The starting design is an antibody Fv that sits on Clot, a thioredoxin-like protein from Arabidopsis thaliana, mainly through its heavy-chain loops. All structures and binding effects here are computed, not measured.

Target: MTLKKVDANPSTLESSLQELKSDETSRSKINFILFLADNDPTTGQSWCPDCVRAEPVIYKTLEEFPEEVKLIRAYAGDRPTWRTPAHPWRVDSRFKLTGVPTLVRWDGDSVKGRLEDHQAHLPHLILPLLAPST

Starting design: VH: EVQLVQSGAEVKKPGSSVKVSCKASGYTFTNYYMHWVRQAPGQGLEWIGEIDPYDDYTNYNQKFKDRATLTVDKSTSTAYMELSSLRSEDTAVYYCARNLSAMSLPKYLAIWGQGTLVTVSS VL: DIQMTQSPSSVSASVGDRVTITCKASQGINNRLAWYQQKPGKSPKLLIYAGGSLQSGVPSRFSDSGSGTDFTLTISSLQPEDFATYFCQQAYGLPVTFGGGTKVEIK

A model of the two together, with the target as the first chain:
Amino acid sequence: MTLKKVDANPSTLESSLQELKSDETSRSKINFILFLADNDPTTGQSWCPDCVRAEPVIYKTLEEFPEEVKLIRAYAGDRPTWRTPAHPWRVDSRFKLTGVPTLVRWDGDSVKGRLEDHQAHLPHLILPLLAPST
Amino acid sequence: EVQLVQSGAEVKKPGSSVKVSCKASGYTFTNYYMHWVRQAPGQGLEWIGEIDPYDDYTNYNQKFKDRATLTVDKSTSTAYMELSSLRSEDTAVYYCARNLSAMSLPKYLAIWGQGTLVTVSS
Amino acid sequence: DIQMTQSPSSVSASVGDRVTITCKASQGINNRLAWYQQKPGKSPKLLIYAGGSLQSGVPSRFSDSGSGTDFTLTISSLQPEDFATYFCQQAYGLPVTFGGGTKVEIK
């Protein structure tokens, strides 16, 4: 099954979430947000080693799931931007982000499950997030 | 292998300053906050502050803000802690310690230097 | 500043004993707690972080529990290498603050 990825940033995330909510093909009910560090523009690679470790594991786990999974990759900005206490995703009551990578199961309105940076690279923690809500 | 190697022990007189170095190796120096923590003989641990080597962004414990200065030299992957106006109460082992993760707000101190004893006596 | 109150200040125990150490925060810290082990003349060593995550290489006999303001480190079966001083640390806010320490000694 192909994992459907869309990229977002602090200025575009809300429109991406509204697009998921209104799109009939997103009725699969398996949506995730993966909060990530930006790539370093001088190297083209992420400046967050934890993101580099987690991304391939997350993509492989979600791609192997037999149903369609949609993923928004939410890039938090550069290092000074992320560090700011007023960062939109740190103050947003839905996310209250404390680190990247952070993997969130999204139901269209709210967070239904969450893995933080020390968890998001572990397949045995990702797999339960794919299960229906109990 | 990630290592933090600190400068050697120092004996100082009251009123002087000390500058302790912490050379990092085995990781990308600018990706992780560096912390400084001290421990007086037979006492607990006291956080002095942190520095982001990426752009020298610092946060200090208010107790030390007037006397402590944290700096880095990116070209040598070395962090420095300078403490001025030394008193006998500043006699302690001073540690540098690296943050566990690059991007987490919670500050966990995963890798520690060996410590530098600073003795302040007249 | 968030105060961390640790008890007891020392405990005498034998190899094989179950040892518990408590740590109380002056406010809720959202499970942002770490435990450190320090042997005489050595640097502290991170054992547990984020309220239950074992650092790499730390034996499974170390665990923590707790919520809100009250936290406990447990050593399920004390080994000779576990005689040390243990510190808790809150990671919720700045300044970072530590408990006063608990010395685990041979009985």
């Amino acid at each position: 099954m192909t994992l459907k990825k869309v990229d977002a940033n602090p200025s575009t995330l809300e429109s991406s979430l509204q697009e998921l909510k209104s799109d009939e093909t997103s009725r699969s009910k398996i949506n995730f947000i993966l909060f990530l560090a930006d790539n370093d523009p001088t190297t083209g690679q992420s400046w967050c080693p934890d993101c580099v470790r987690a991304e391939p594991v997350i993509y492989k786990t979600l791609e192997e799931f037999p149903e369609e999974v949609k993923l928004i990759r939410a890039y938090a900005g550069d290092r000074p931007t992320w560090r700011t206490p007023a960062h939109p995703w740190r103050v947003d009551s839905r996310f209250k982000l404390t680190g990247v990578p952070t993997l969130v199961r999204w139901d269209g309105d709210s967070v239904k499950g969450r893995l933080e940076d020390h968890q998001a690279h572990l397949p045995h923690l990702i797999l339960p997030l794919l299960a229906p809500s109990t | 292998e990630v290592q933090l190697v600190q400068s050697g022990a120092e004996v100082k007189k009251p009123g002087s300053s000390v500058k302790v170095s912490c050379k990092a190796s085995g990781y990308t120096f600018t990706n992780y906050y560096m912390h400084w923590v001290r421990q007086a003989p037979g006492q607990g641990l006291e956080w002095i502050g942190e520095i982001d080597p990426y752009d020298d962004y610092t946060n200090y414990n208010q107790k030390f803000k007037d006397r402590a200065t944290l700096t880095v030299d990116k070209s040598t992957s070395t962090a420095y802690m300078e403490l001025s106006s030394l008193r006998s109460e500043d006699t302690a082992v001073y540690y540098c310690a690296r943050n566990l993760s690059a991007m987490s707000l919670p500050k966990y101190l995963a890798i520690w230097g060996q410590g530098t004893l600073v003795t302040v006596s007249s | 500043d968030i105060q961390m109150t640790q008890s007891p200040s020392s405990v005498s125990a034998s190899v094989g004993d179950r040892v518990t150490i408590t740590c109380k925060a002056s406010q809720g810290i959202n499970n942002r707690l770490a435990w450190y082990q320090q042997k005489p003349g050595k640097s502290p060593k991170l054992l547990i972080y984020a309220g239950g995550s074992l650092q790499s290489g730390v034996p499974s006999r170390f665990s923590d529990s707790g919520s809100g303001t009250d936290f406990t480190l447990t050593i399920s079966s004390l080994q000779p290498e576990d005689f040390a001083t243990y510190f808790c640390q809150q990671a919720y806010g700045l300044p970072v603050t530590f408990g006063g320490g608990t010395k685990v000694e041979i009985k």

Numbering is sequential along each chain. Binder residues are marked VH or VL, and unmarked residues belong to the target.

In CDR-H3, VH M103 nestles among W47, C48, W82 and V100, while VH L105 pairs its backbone with that of T98. In CDR-H2, VH D52 and VH D55 face a basic patch formed by R79 and R83. The light chain meets H118.

Q: VH D55 forms a salt bridge with R83, VH L105 rests against R90 and T98, and VL R32 grazes T98. What happens with VH D55Y/L105S plus VL R32H?

A: The mutant ranks far worse, leaving the starting design as the current lead. No reliable pose emerges. Losing a charge pair and a hydrophobic contact could be responsible, but no replacement is isolated.

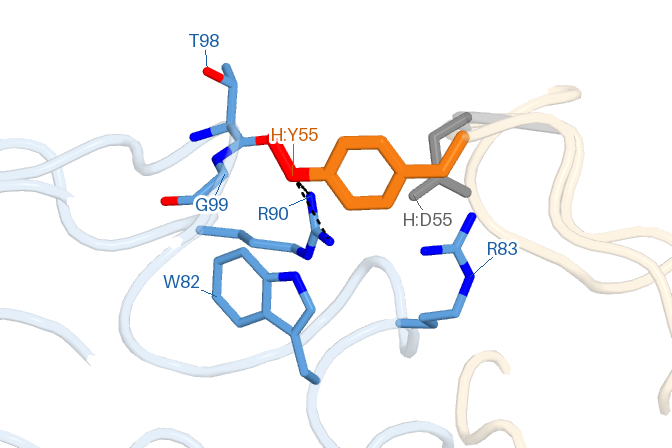
VH D55Y near R83 and W82, with the old binder overlaid on the new pose, the old side chain gray, the new one orange and target residues blue. Throughout, dashed lines are the polar contacts of just the one model drawn; the discussion ignores those that don't recur across predictions.

Q: The backbone of VH N31 hydrogen-bonds to R79, VH M103 occupies the pocket by W47 and W82, and VH L105 lies against R90 and T98. How does VH N31D/M103F/L105S fare?

A: It is a large predicted loss and is dropped. The binder cannot be placed with confidence. A rigid ring may fit poorly where methionine bends, although VH L105S, shared with the previous mutant, is also suspect.

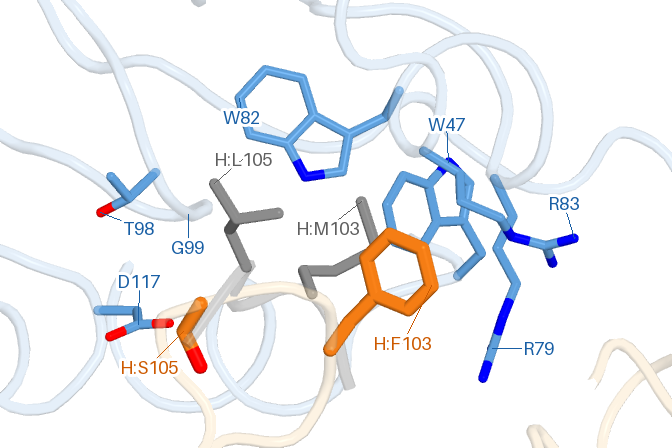
VH M103F/L105S with W47, W82 and T98.

Q: VH Y54 contacts R79 and P80, VH Y57 leans on R83, and VH M103 fills its pocket. What about VH Y54E/Y57W/M103H?

A: This is predicted to diminish binding sharply, so the current lead stands. Without a trustworthy pose, we can only suppose that polar histidine suits the greasy pocket badly, or that the tyrosines are missed.

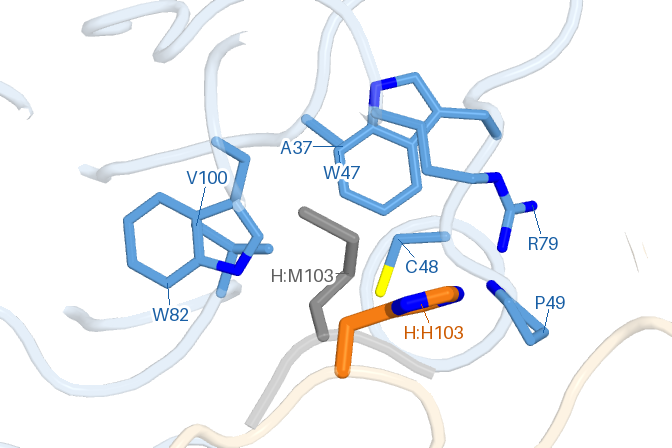
VH M103H among W47, C48, W82 and V100.

Q: VH N99 has no stable target contact, VH S101 hydrogen-bonds to D117, and VH P106 brushes T98. What follows from VH N99Q/S101L/P106I?

A: A large predicted gain makes this the current lead. VH L101 now lies against D50, D117 and H118, VH I106 settles onto T98, and VL A50 reaches H118. VH Q99 still lacks a steady partner. Broader packing plausibly outweighs the lost hydrogen bond, since even charged residues offer carbon surface, though the replacements cannot be credited separately.

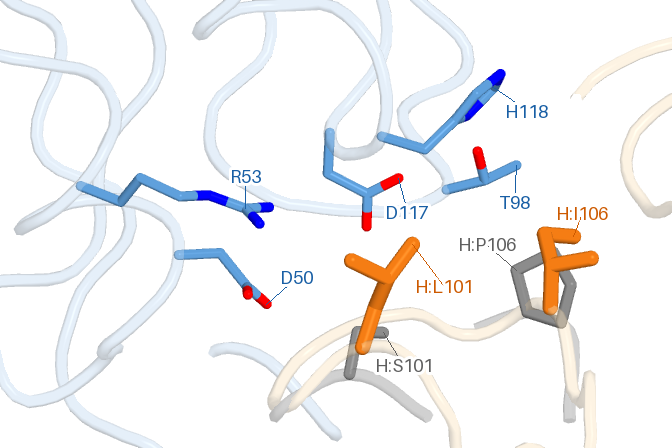
VH S101L/P106I with D50, T98, D117 and H118.

Q: VH N31 now touches P49 as well as bonding to R79 through its backbone. What does VH N31D do alone?

A: It ranks slightly better and joins the current lead. The contacts are unchanged and do not explain why; a weak attraction to R79 is possible.

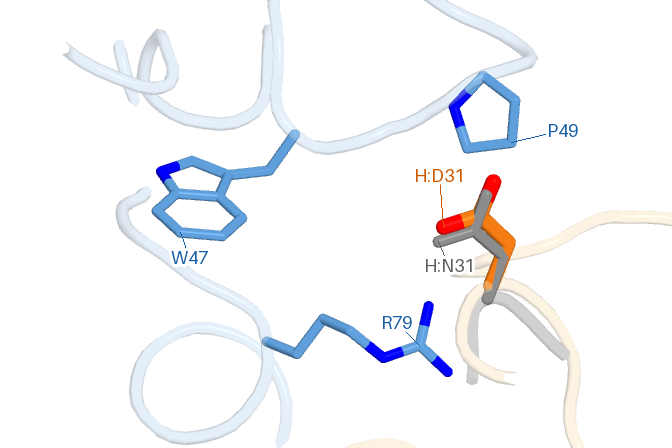
VH N31D beside W47, P49 and R79.

Q: VH A102 sits against P49, its backbone bonded to D50 and R79. Does VH A102S change things?

A: The ranking hardly moves, and alanine stays. Serine adds a hydrogen bond to R79, perhaps offset as VH Y54 loses W47 and VH M103 loses A37.

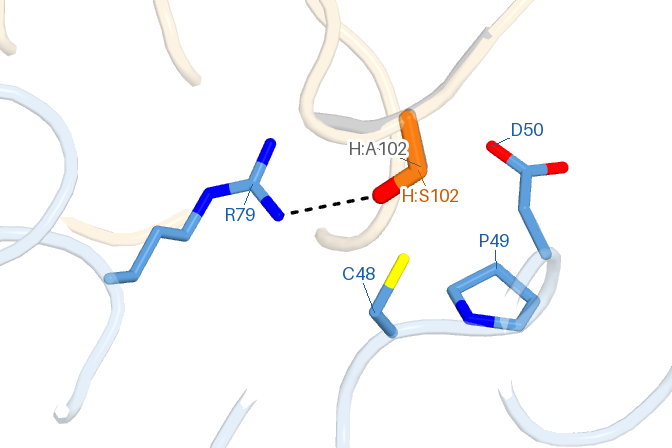
VH A102S with P49, D50 and R79.

Q: The framework residue VL Y49 presses against H118. Where does VL Y49T land?

A: It is predicted to be damaging and is not kept. Threonine scarcely reaches H118, and VL A50 loses that contact too. New contacts elsewhere, including a backbone bond between VH M103 and V100, apparently cannot make up for the aromatic ring.

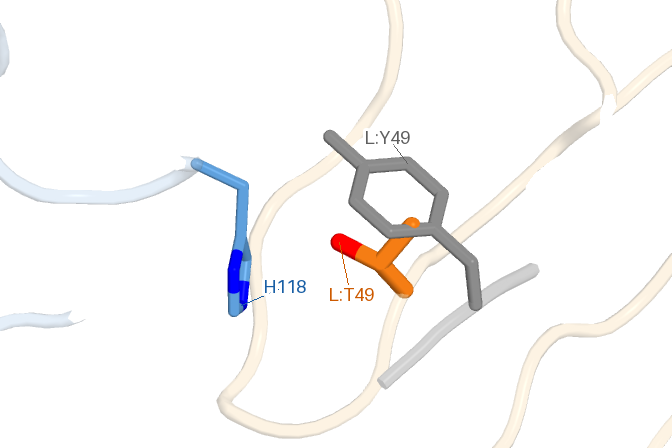
VL Y49T beside H118.

Q: VH L101 covers D50, D117 and H118, VH S104 skims T98, G99 and D117, and VL S53 just reaches H118. What comes of VH L101S/S104G plus VL S53T?

A: The mutant ranks worse and is set aside. VH S101 regains its bond to D117 and VL T53 bonds to Q119, but the leucine's packing is gone. That is a likely cause, though glycine may also loosen the loop, and VH Y54 leaves W47 and P80.

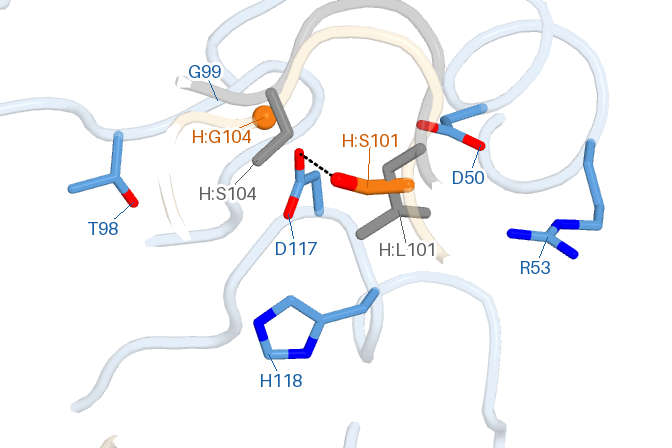
VH L101S/S104G with D50, T98, D117 and H118.

Q: VH D31 contacts P49 and R79, VH Y57 rests on R83, and VL R32 grazes T98. How about VH D31W/Y57E plus VL R32S?

A: These are predicted to be tolerated, with no gain, so the current lead remains. VH W31 keeps the same contacts, VH E57 adds a salt bridge to R83, and VL S32 has no steady partner. The cost of stripping water from the charges may cancel the bridge's benefit.

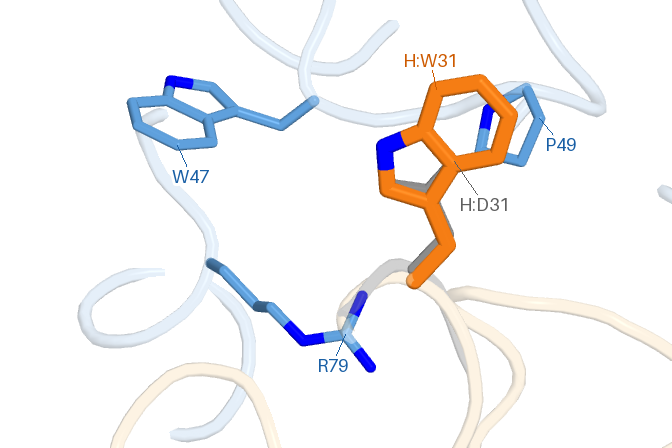
VH D31W near W47, P49 and R79.

Q: VH T30 only brushes R79. What is the effect of VH T30W?

A: It ranks about level and is not adopted. Tryptophan also makes only glancing contact, so its bulk seems to go unused, while VH Y54 and VH M103 shed some packing.

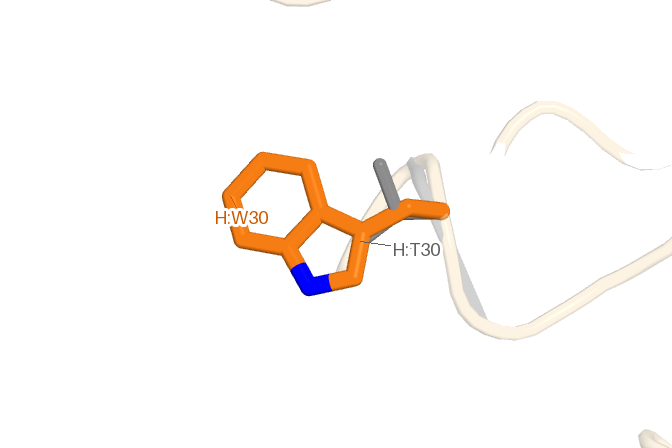
VH T30W, with no target residue near enough to draw.

Q: VH D31 meets P49 and R79, whereas VL Y92 and VL G93 have no consistent target contact. What do you expect from VH D31H plus VL Y92L/G93V?

A: They are predicted to boost binding slightly, and all enter the current lead. VH H31 preserves the old contacts, and neither new VL residue engages the target steadily. VL R32 gains a hydrogen bond to T98, so the effect may be indirect.

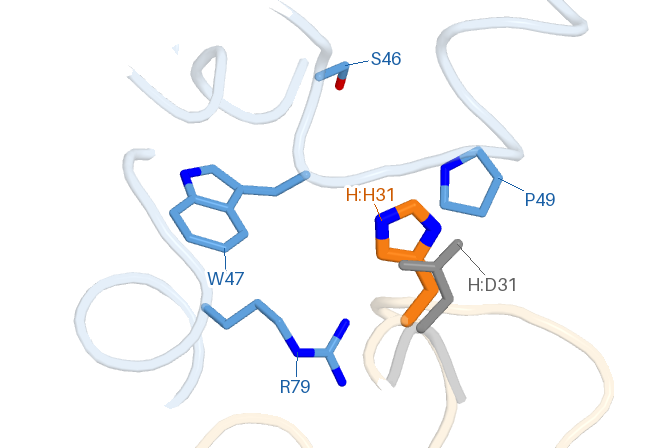
VH D31H with S46, W47, P49 and R79.

Q: VL R32 now bonds to T98 and forms a salt bridge with E116. How does VL R32H compare?

A: No real change is predicted, and arginine is retained. Histidine loses both interactions, while VH H31 picks up W47 and VL S53 bonds to H118. Either these compensate or the arginine's contacts are worth little.

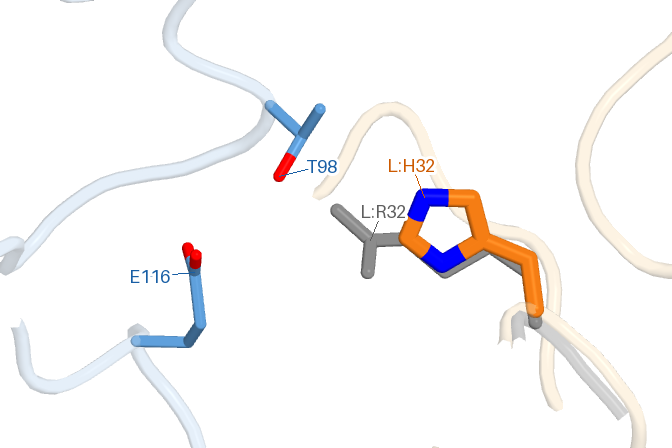
VL R32H with T98 and E116.

Q: VH H31 touches P49 and makes a backbone bond to R79. What does VH H31N bring?

A: It ranks much the same, so histidine stays. Asparagine keeps both contacts, which hints that the earlier slight gain owes little to histidine itself.

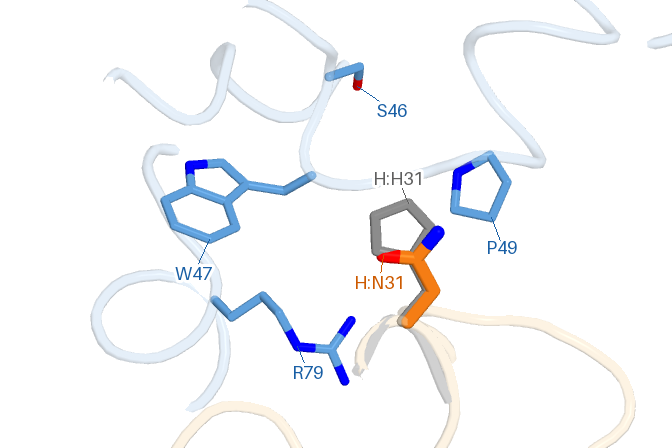
VH H31N near W47, P49 and R79.

Q: VH H31 contacts P49 and R79, VH Y33 skims R79 and R83, and VH L101 lies across D50, D117 and H118. What happens with VH H31Y/Y33I/L101G?

A: There is a slight predicted loss, and the current lead holds. VH Y31 adds contact with W47 and VH I33 grazes R79, while VH G101 hardly reaches D50 or D117 and VH M103 loses A37 and W47. Thinner CDR-H3 packing is a plausible cause, perhaps softened by the new tyrosine.

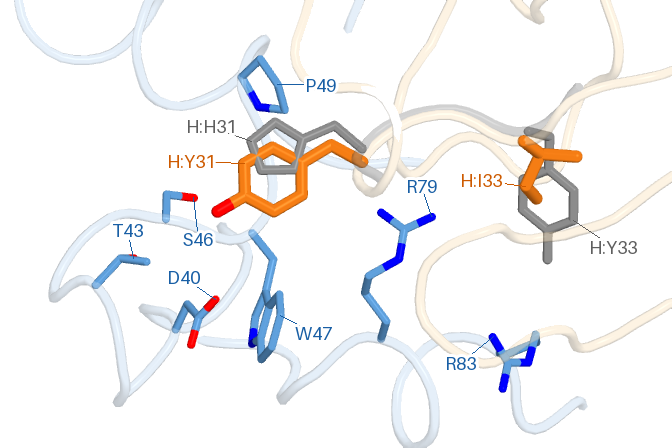
VH H31Y/Y33I with W47, P49, R79 and R83.

The best design overall carries VH N31H/N99Q/S101L/P106I and VL Y92L/G93V. It ranks far better than the start, with a confidently predicted interface.

Final design: VH: EVQLVQSGAEVKKPGSSVKVSCKASGYTFTHYYMHWVRQAPGQGLEWIGEIDPYDDYTNYNQKFKDRATLTVDKSTSTAYMELSSLRSEDTAVYYCARQLLAMSLIKYLAIWGQGTLVTVSS VL: DIQMTQSPSSVSASVGDRVTITCKASQGINNRLAWYQQKPGKSPKLLIYAGGSLQSGVPSRFSDSGSGTDFTLTISSLQPEDFATYFCQQALVLPVTFGGGTKVEIK

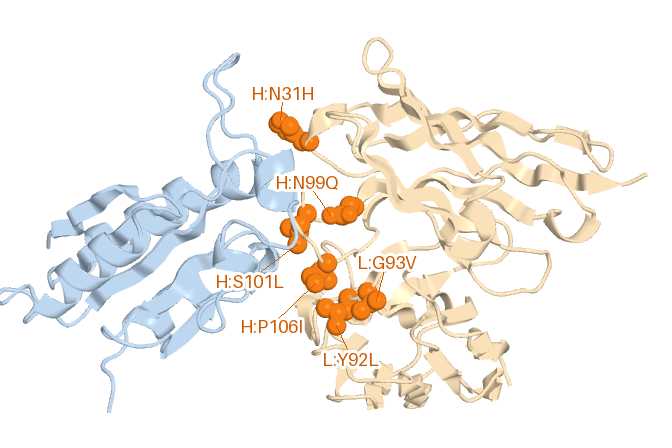
The whole final complex, with the target pale blue, the binder pale orange and side chains that differ from the start as orange spheres.

The predictions favor a CDR-H3 with sizeable nonpolar side chains: VH L101 across D50, D117 and H118, VH M103 in the pocket by W47 and W82, and VH L105 and VH I106 against T98. They also favor the aromatic VL Y49 on H118. The basic patch at R79 and R83 is met by acidic VH D52 and VH D55, flanked by tyrosines, although VH Y57 can give way to glutamate in one combination. VH position 31 accepts varied side chains, probably because its hydrogen bond uses the backbone.

They argue against shrinking VL Y49 or, on evidence from combined replacements, VH L101. Changes at VH Y54, VH D55, VH M103 and VH L105 deserve caution, since each appears only in combinations with large predicted losses. Extra hydrogen bonds, salt bridges and peripheral bulk bring no dependable predicted gain, so preserving close packing comes first.